The target is a bacterial protein containing a DUF2283 domain. Its binding site lies mostly on strands, where acidic side chains are mixed with hydrophobic ones.

Target sequence: MKIEYDKEADALYIQLREAYVSDNIDIEEGITVDLDEKRHIVGIEVLDASKKLSLKDLVNITIENLPIEKVETSTV

The starting binder is an antibody Fv, numbered sequentially along each chain: VH: QLQLQESGPGLVKPSETLTLTCTVSGGSISSIIVVYVWIRQPPGKGLEWIGHIYYDGEPNYNPSLKSRVTVSVDTSKNQFSLKLNSVAATDTALYYCARWVGLQSEVAHQIWGQGTLVTVSS VL: QSALTQPASVSGSPGQSITISCTGTSSDDVDLNKVSWYQQHPGKAPELMIYKVSKRPSGVSDRFSGSKSGNTASLTISGLQAEDEADYYCSSTDIEGVVVFGGGTKLTVL

A model of the two together, with the target as the first chain:
Amino acid sequence: MKIEYDKEADALYIQLREAYVSDNIDIEEGITVDLDEKRHIVGIEVLDASKKLSLKDLVNITIENLPIEKVETSTV
Amino acid sequence: QLQLQESGPGLVKPSETLTLTCTVSGGSISSIIVVYVWIRQPPGKGLEWIGHIYYDGEPNYNPSLKSRVTVSVDTSKNQFSLKLNSVAATDTALYYCARWVGLQSEVAHQIWGQGTLVTVSS
Amino acid sequence: QSALTQPASVSGSPGQSITISCTGTSSDDVDLNKVSWYQQHPGKAPELMIYKVSKRPSGVSDRFSGSKSGNTASLTISGLQAEDEADYYCSSTDIEGVVVFGGGTKLTVL
């Protein structure tokens, strides 16, 4: 998952997975959901992002209650 | 701020290859939602899309030019390029490079170069 | 044949409203829900005025508005001003991402 901000466009992109985007849907003004050919979500485009979000808060992302202790890397 | 500048020859002989480079300054070319575009305009005529590319994607071309055109990205030089083979007088035009923000027609923001005139003449 | 048809010219007086049309051909290869409009002054690069039929980029005056009805998209300029005198292009894309421009419309302000 990648979060990217384009300063020139004031646009935030949240890429949930790497896939070809073949279509999109507007959810509300300035918020668009990108879809693959099977209409599964790939990412979210947020326009005028600095007016909708505090961009400073993006430096502090907290993910709570991830079941990491259940994820074992039985690799190698 | 982020700027685009076209560079290349102003004069090309018929049947030769035209190569143009667009240099991106003030920002990285490696942006997921950005499309790098080539558009031309013959003198006194309308706009024609040549093709475009994402920094890590497959290019897409105008079907009428597809057999002669290549668009590419060089992320190490922060540049993208146009190669047009076998040029003729009808390829004389003002060539623009552009940076379009948005995926699949959600193009909310655009930055264009100032354009470079290419004349095809003997 | 161009997939997008525009009138060659339109004219209006200062303070009036004018509309520029952009009609798709019967082929249905071009999606009019994806229409953009560009303004181009002489010697300058095109500037995006409207995208996705009716959306305005940041910094574009609300005197510019877009709409669609049937197979025709329209750009409306209200409160016409001398600096609005320019060439105007509509554009759209197909499902494969091929970009098409209309032939352009010269707007004269008298």

At the start, VH I32 and I33 of CDR-H1 rest against target Y13, CDR-H3 spreads across the site, and CDR-L2 meets target D26. All structures here are computed, as is every verdict on whether a mutation strengthens, weakens or maintains binding; nothing is measured. Each round mutates the parent, the best design so far.

Round 1 changes VH R to L at position 99 and VH I to L at position 111. The variant is expected to be a far weaker binder. In the parent, VH R99 forms a salt bridge with target D6, and VH I111 touches target E8. The variant cannot be placed reliably. Losing the charge pair is a likely cause, though the two mutations are not separated.

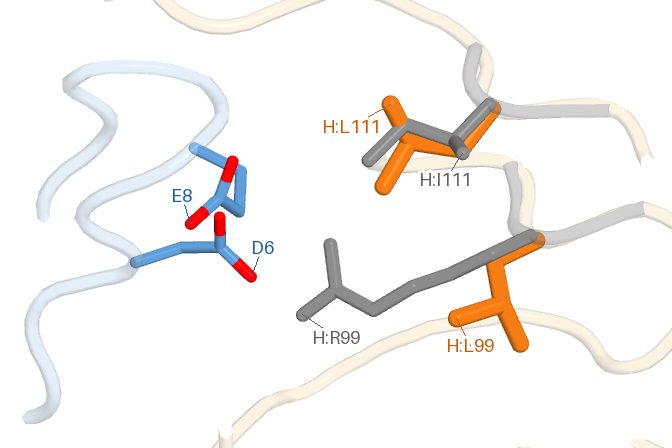
VH R to L at position 99 and I to L at position 111, overlaid on the parent's pose near target D6 and E8, with old side chains gray, new ones orange and target residues blue. Here and below, any dashes link polar atoms that lie close in one sampled model; the text counts only contacts that most of the models share.

Round 2 pairs VH H to Y at position 109 with VL V to N at position 98. Predicted binding is about the same, and the parent stays. Tyrosine lies against target E8 and A9 as histidine does, but lacks its hydrogen bond to the E8 backbone, so that bond seems dispensable. Neither residue at VL 98 holds a target contact.

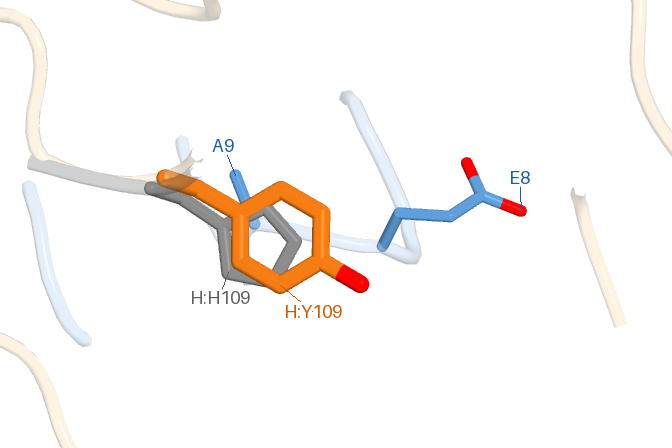
VH H to Y at position 109, beside target E8 and A9.

Round 3 makes VH Q to H at position 104 and VL S to T at position 58. A comparable binder is expected, and neither mutation is kept. The hydrogen bond from VH 104 moves from the backbone of target V21 to that of S22, apparently an even trade. VL T58 only grazes target D48.

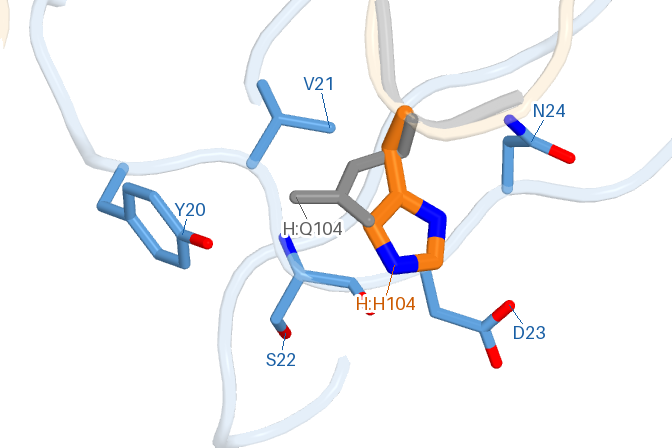
VH Q to H at position 104, along target Y20 to N24.

In round 4, VH R to Q at position 99 and VL K to Y at position 55 give what is expected to be a much weaker binder. Both remove positive charges from salt bridges, to target D6 and D26 respectively, and no dependable pose emerges. Both replacements of VH R99 accompany large losses, which suggests its charge matters, although neither is tested alone.

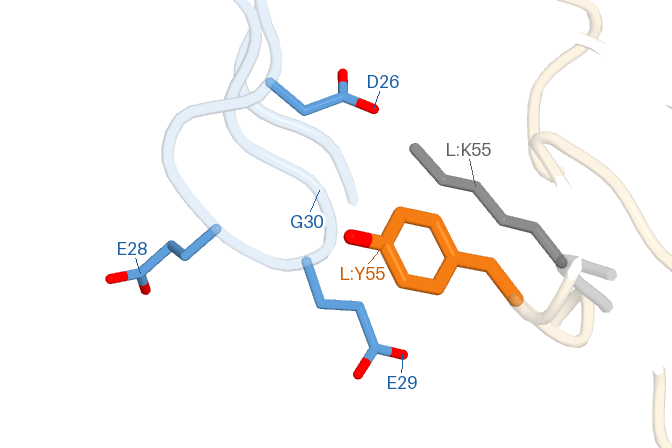
VL K to Y at position 55, near target D26, E28 and E29.

Round 5 tries VL Y to R at position 51 and VL K to F at position 52. Binding is expected to weaken. In the parent, VL Y51 brushes target L47 and VL K52 pairs with target D26. The variant's placement is uncertain, but a neighboring arginine does not appear to substitute for the lysine.

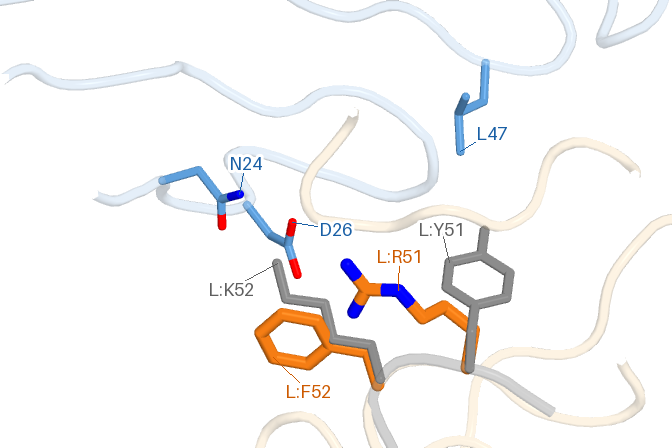
VL Y to R at position 51 and K to F at position 52, overlaid on the parent's pose near target N24, D26 and L47.

Round 6 changes VH E to N at position 106 and VH A to I at position 108. The variant is expected to be a stronger binder and becomes the parent. VH E106 puts a negative charge close to target D26. Neutral asparagine keeps the hydrogen bond to target T32 and adds one to E45, while VH L103 loses its backbone bond to that residue. VH I108 touches target A9 as well as L47. Reduced repulsion, added packing or both may explain the gain.

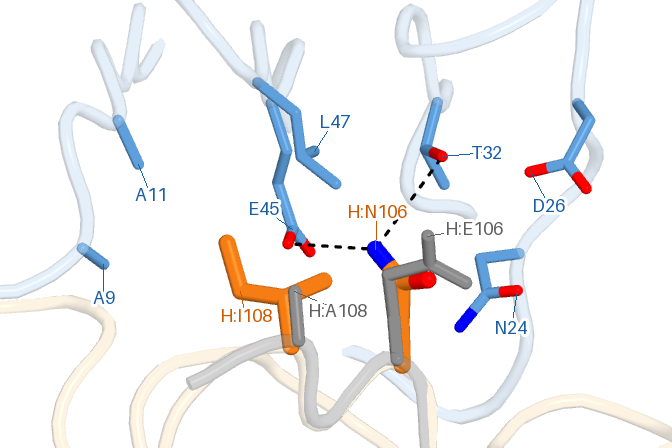
VH E to N at position 106 and A to I at position 108, with target A9, D26, T32, E45 and L47.

Round 7 combines VH V to H at position 34 with VL K to H at position 34. A weaker binder is expected. Both positions go from glancing contacts to hydrogen bonds, VH H34 with target D6 and VL H34 with target N24. However, VH L103 loses its bond to target N24 and VH Q104 its bond to target V21. The disturbance to CDR-H3 may outweigh the new bonds.

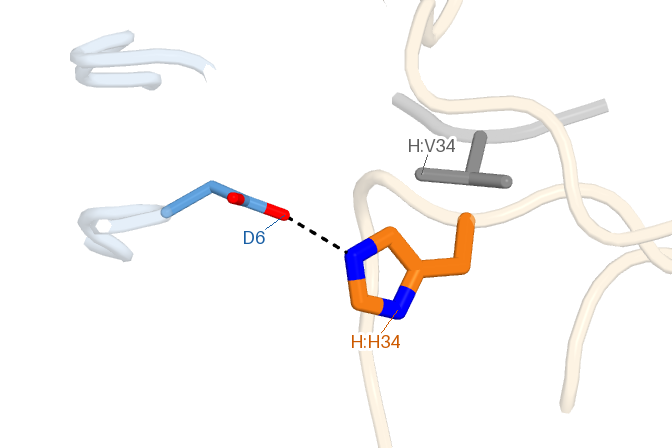
VH V to H at position 34, beside target D6.

Round 8 makes VH S to Y at position 31 and VH N to Y at position 106, and predicted binding falls. VH Y31 leans on target E4 and D6 but gives up serine's hydrogen bond to E4. VH Y106 finds no lasting contact where asparagine bonds to target T32 and E45. The rings may be too bulky for these polar spots.

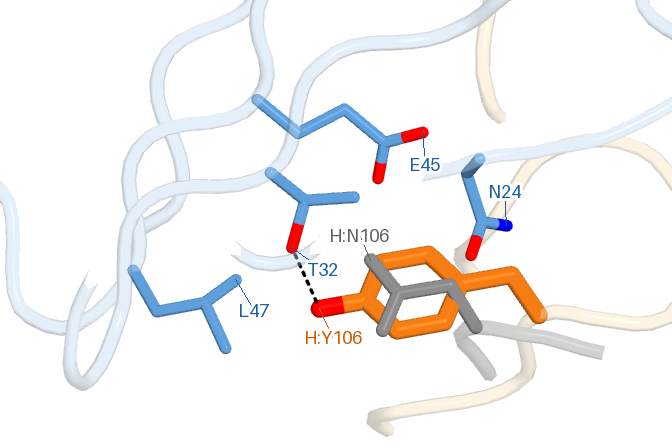
VH N to Y at position 106, near target N24, T32, E45 and L47.

Round 9 tests VH W to F at position 100 and VH Q to S at position 104. The variant is expected to bind about as well as the parent, which stays. Neither ring at VH 100 engages the target steadily. Serine bonds to the backbone of target S22 and D23, replacing glutamine's bonds to Y20 and V21. This stretch seems to accept several polar partners.

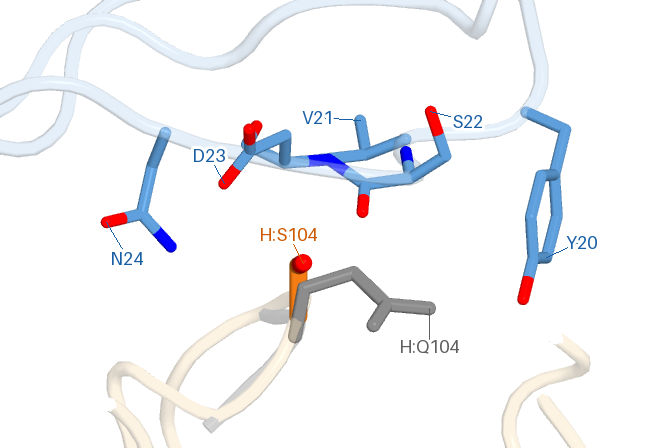
VH Q to S at position 104, along target Y20 to N24.

Round 10 introduces VH V to Y at position 101 and VH L to F at position 103. A stronger binder is expected, and both are carried forward. VH Y101 retains contact with target D6 and A9 and extends to A11. VH F103 retains target Y13 and V21 and reaches D34. The rings probably cover the strand surface more fully, even though VH 103 and 104 lose backbone bonds to target N24.

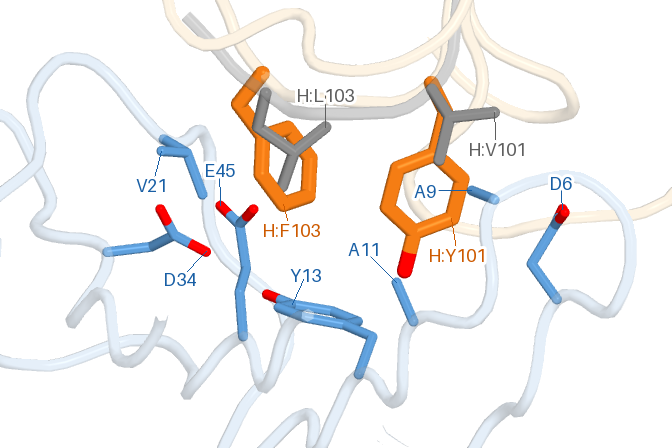
VH V to Y at position 101 and L to F at position 103, with target D6, A9, A11, Y13, V21 and D34.

With VH F to I at position 103 and VH N to M at position 106, round 11 is expected to yield a far weaker binder. Isoleucine touches target Y13 and V21 but misses D34, and VH 106 moves from target N24 to T32 and L47. Losing the ring may contribute, but the contacts do not fully explain so large a drop.

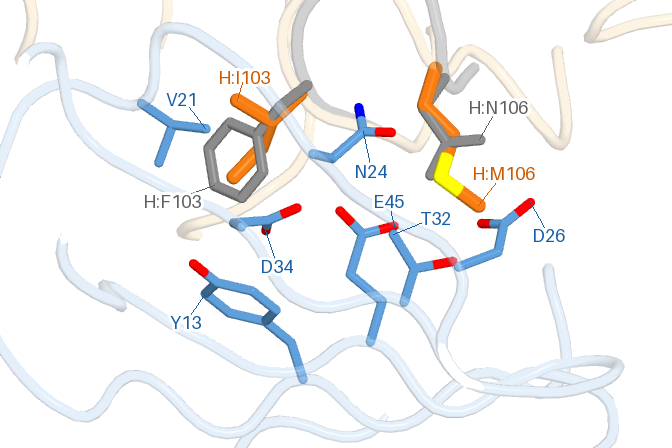
VH F to I at position 103 and N to M at position 106, with target Y13, V21, N24, T32 and D34.

Round 12 reverts VH F to L at position 103 alone, and the result is expected to be a weaker binder. Leucine keeps target V21 but loses Y13 and D34. Hydrogen bonds regained by VH Q104 and N106 do not compensate. This isolates a benefit of phenylalanine, plausibly from its broad, flat face.

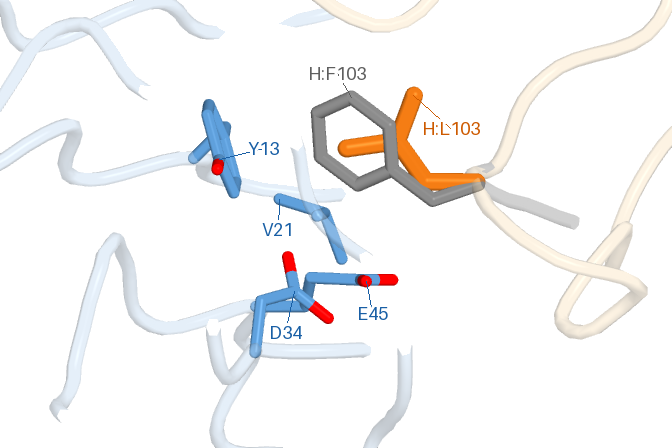
VH F to L at position 103, among target Y13, V21, D34 and E45.

Round 13 pairs VH F to M at position 103 with VL K to L at position 52. Much weaker binding is predicted. Flexible methionine holds none of the ring's contacts. Leucine merely skims target N24, where lysine has a hydrogen bond to it and a salt bridge to D26. VH Q104 also loses its bonds to target Y20 and V21. Either mutation could dominate.

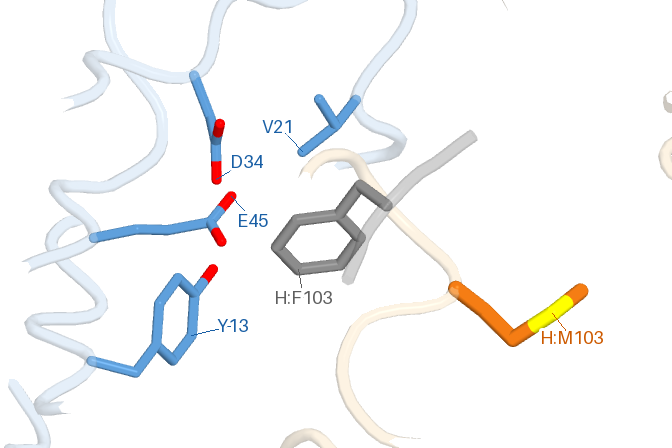
VH F to M at position 103, among target Y13, V21, D34 and E45.

Round 14 changes VH Y to N at position 101. This is expected to be a far weaker binder. Asparagine hydrogen-bonds to target D6 and touches A9, but no longer reaches A11. The pose shifts, and VH F103 leaves target V21 and D34, suggesting that the tyrosine helps seat the whole loop.

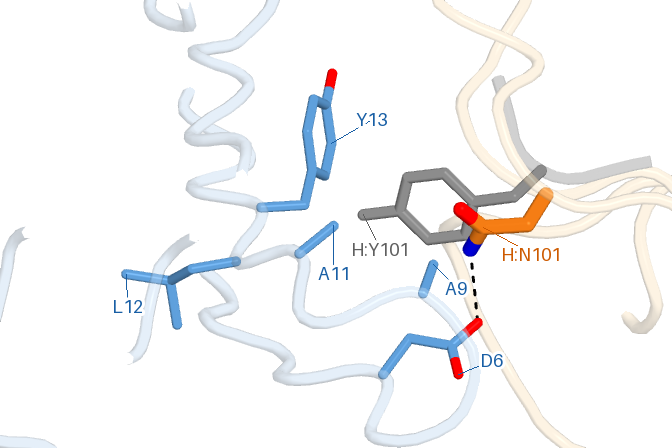
VH Y to N at position 101, near target D6, A9 and A11.

In round 15, VH G to Y at position 102 is predicted to weaken binding greatly. Glycine has no stable contact, whereas tyrosine meets target V21. Meanwhile VH F103 loses that same residue and VH Y101 loses target D6. Glycine probably gives the flanking rings the room or backbone shape they need.

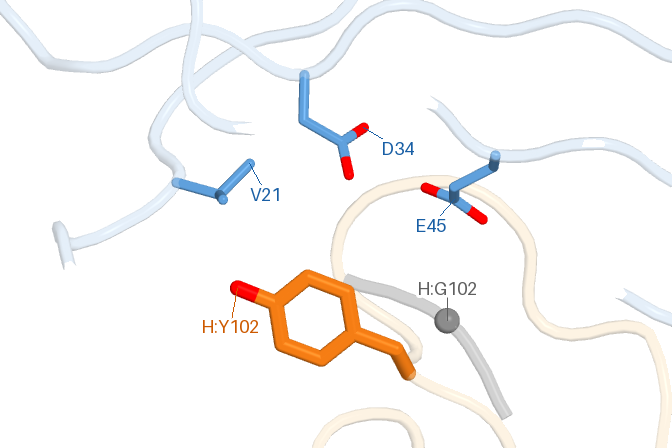
VH G to Y at position 102, near target V21, D34 and E45.

Round 16 changes VH I to P at position 108. This is expected to be a stronger binder and becomes the parent. Both side chains rest on target L47, so local packing does not explain the gain. VH F103 gains a backbone hydrogen bond to target N24, and proline's rigidity may favor a loop shape that fits the site.

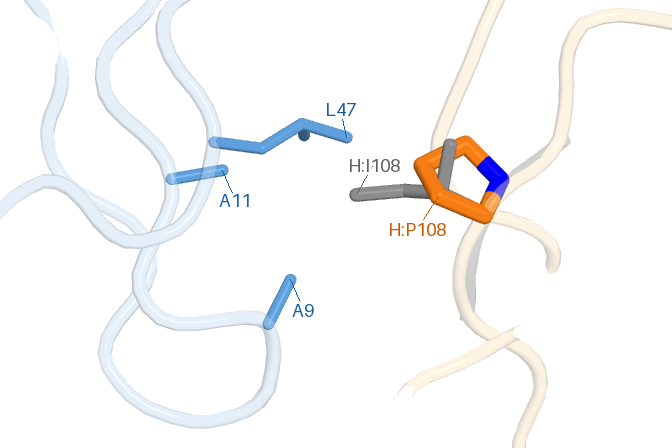
VH I to P at position 108, with target A9, A11 and L47.

Round 17 makes VH Y to V at position 101 and VH Q to A at position 110. A much weaker binder is expected. Valine touches target D6 and A9 but falls short of A11, while VH 110 has no persistent contact in either form. Given round 14, the lost tyrosine is the likelier cause.

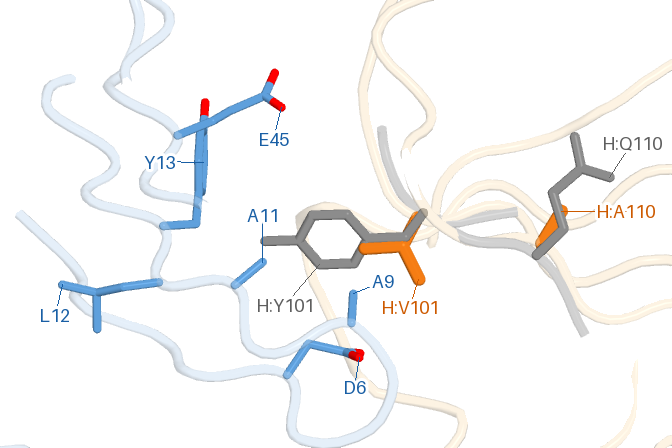
VH Y to V at position 101 and Q to A at position 110, with target D6, A9 and A11.

The best design comes from round 16. It differs from the start by VH Y101, F103, N106 and P108, has a confidently modelled interface, and is expected to be a far stronger binder.

Its sequence: VH: QLQLQESGPGLVKPSETLTLTCTVSGGSISSIIVVYVWIRQPPGKGLEWIGHIYYDGEPNYNPSLKSRVTVSVDTSKNQFSLKLNSVAATDTALYYCARWYGFQSNVPHQIWGQGTLVTVSS VL: QSALTQPASVSGSPGQSITISCTGTSSDDVDLNKVSWYQQHPGKAPELMIYKVSKRPSGVSDRFSGSKSGNTASLTISGLQAEDEADYYCSSTDIEGVVVFGGGTKLTVL

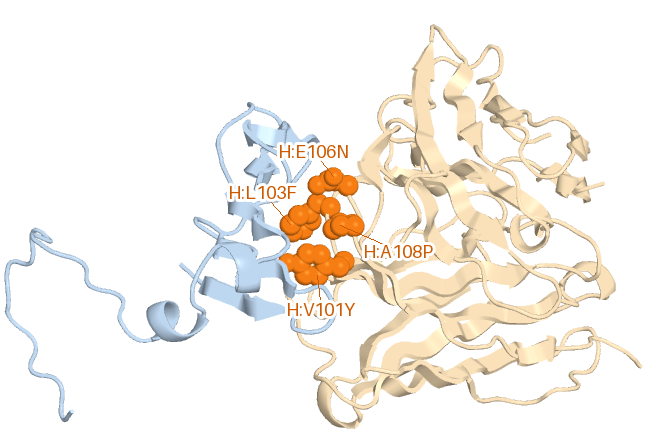
The whole final complex, with the target pale blue, the binder pale orange and side chains that differ from the start as orange spheres.

Against this target, the predictions favor two aromatic residues separated by glycine: VH Y101 over target D6, A9 and A11, and VH F103 over target Y13, V21 and D34. They favor proline at VH 108 against target L47 and, less certainly, a small neutral polar residue at VH 106. VH 104 tolerates glutamine, histidine or serine. VH I32 and I33 supply hydrophobic packing on target Y13, though neither is varied.

Positive charges appear worth keeping at VH 99, facing target D6, and at VL 52 and 55, facing target N24 and D26, although that evidence comes from paired mutations. The predictions argue against removing those charges, replacing either ring with a nonaromatic side chain, adding bulk at VH 102 and, probably, placing an acid beside target D26.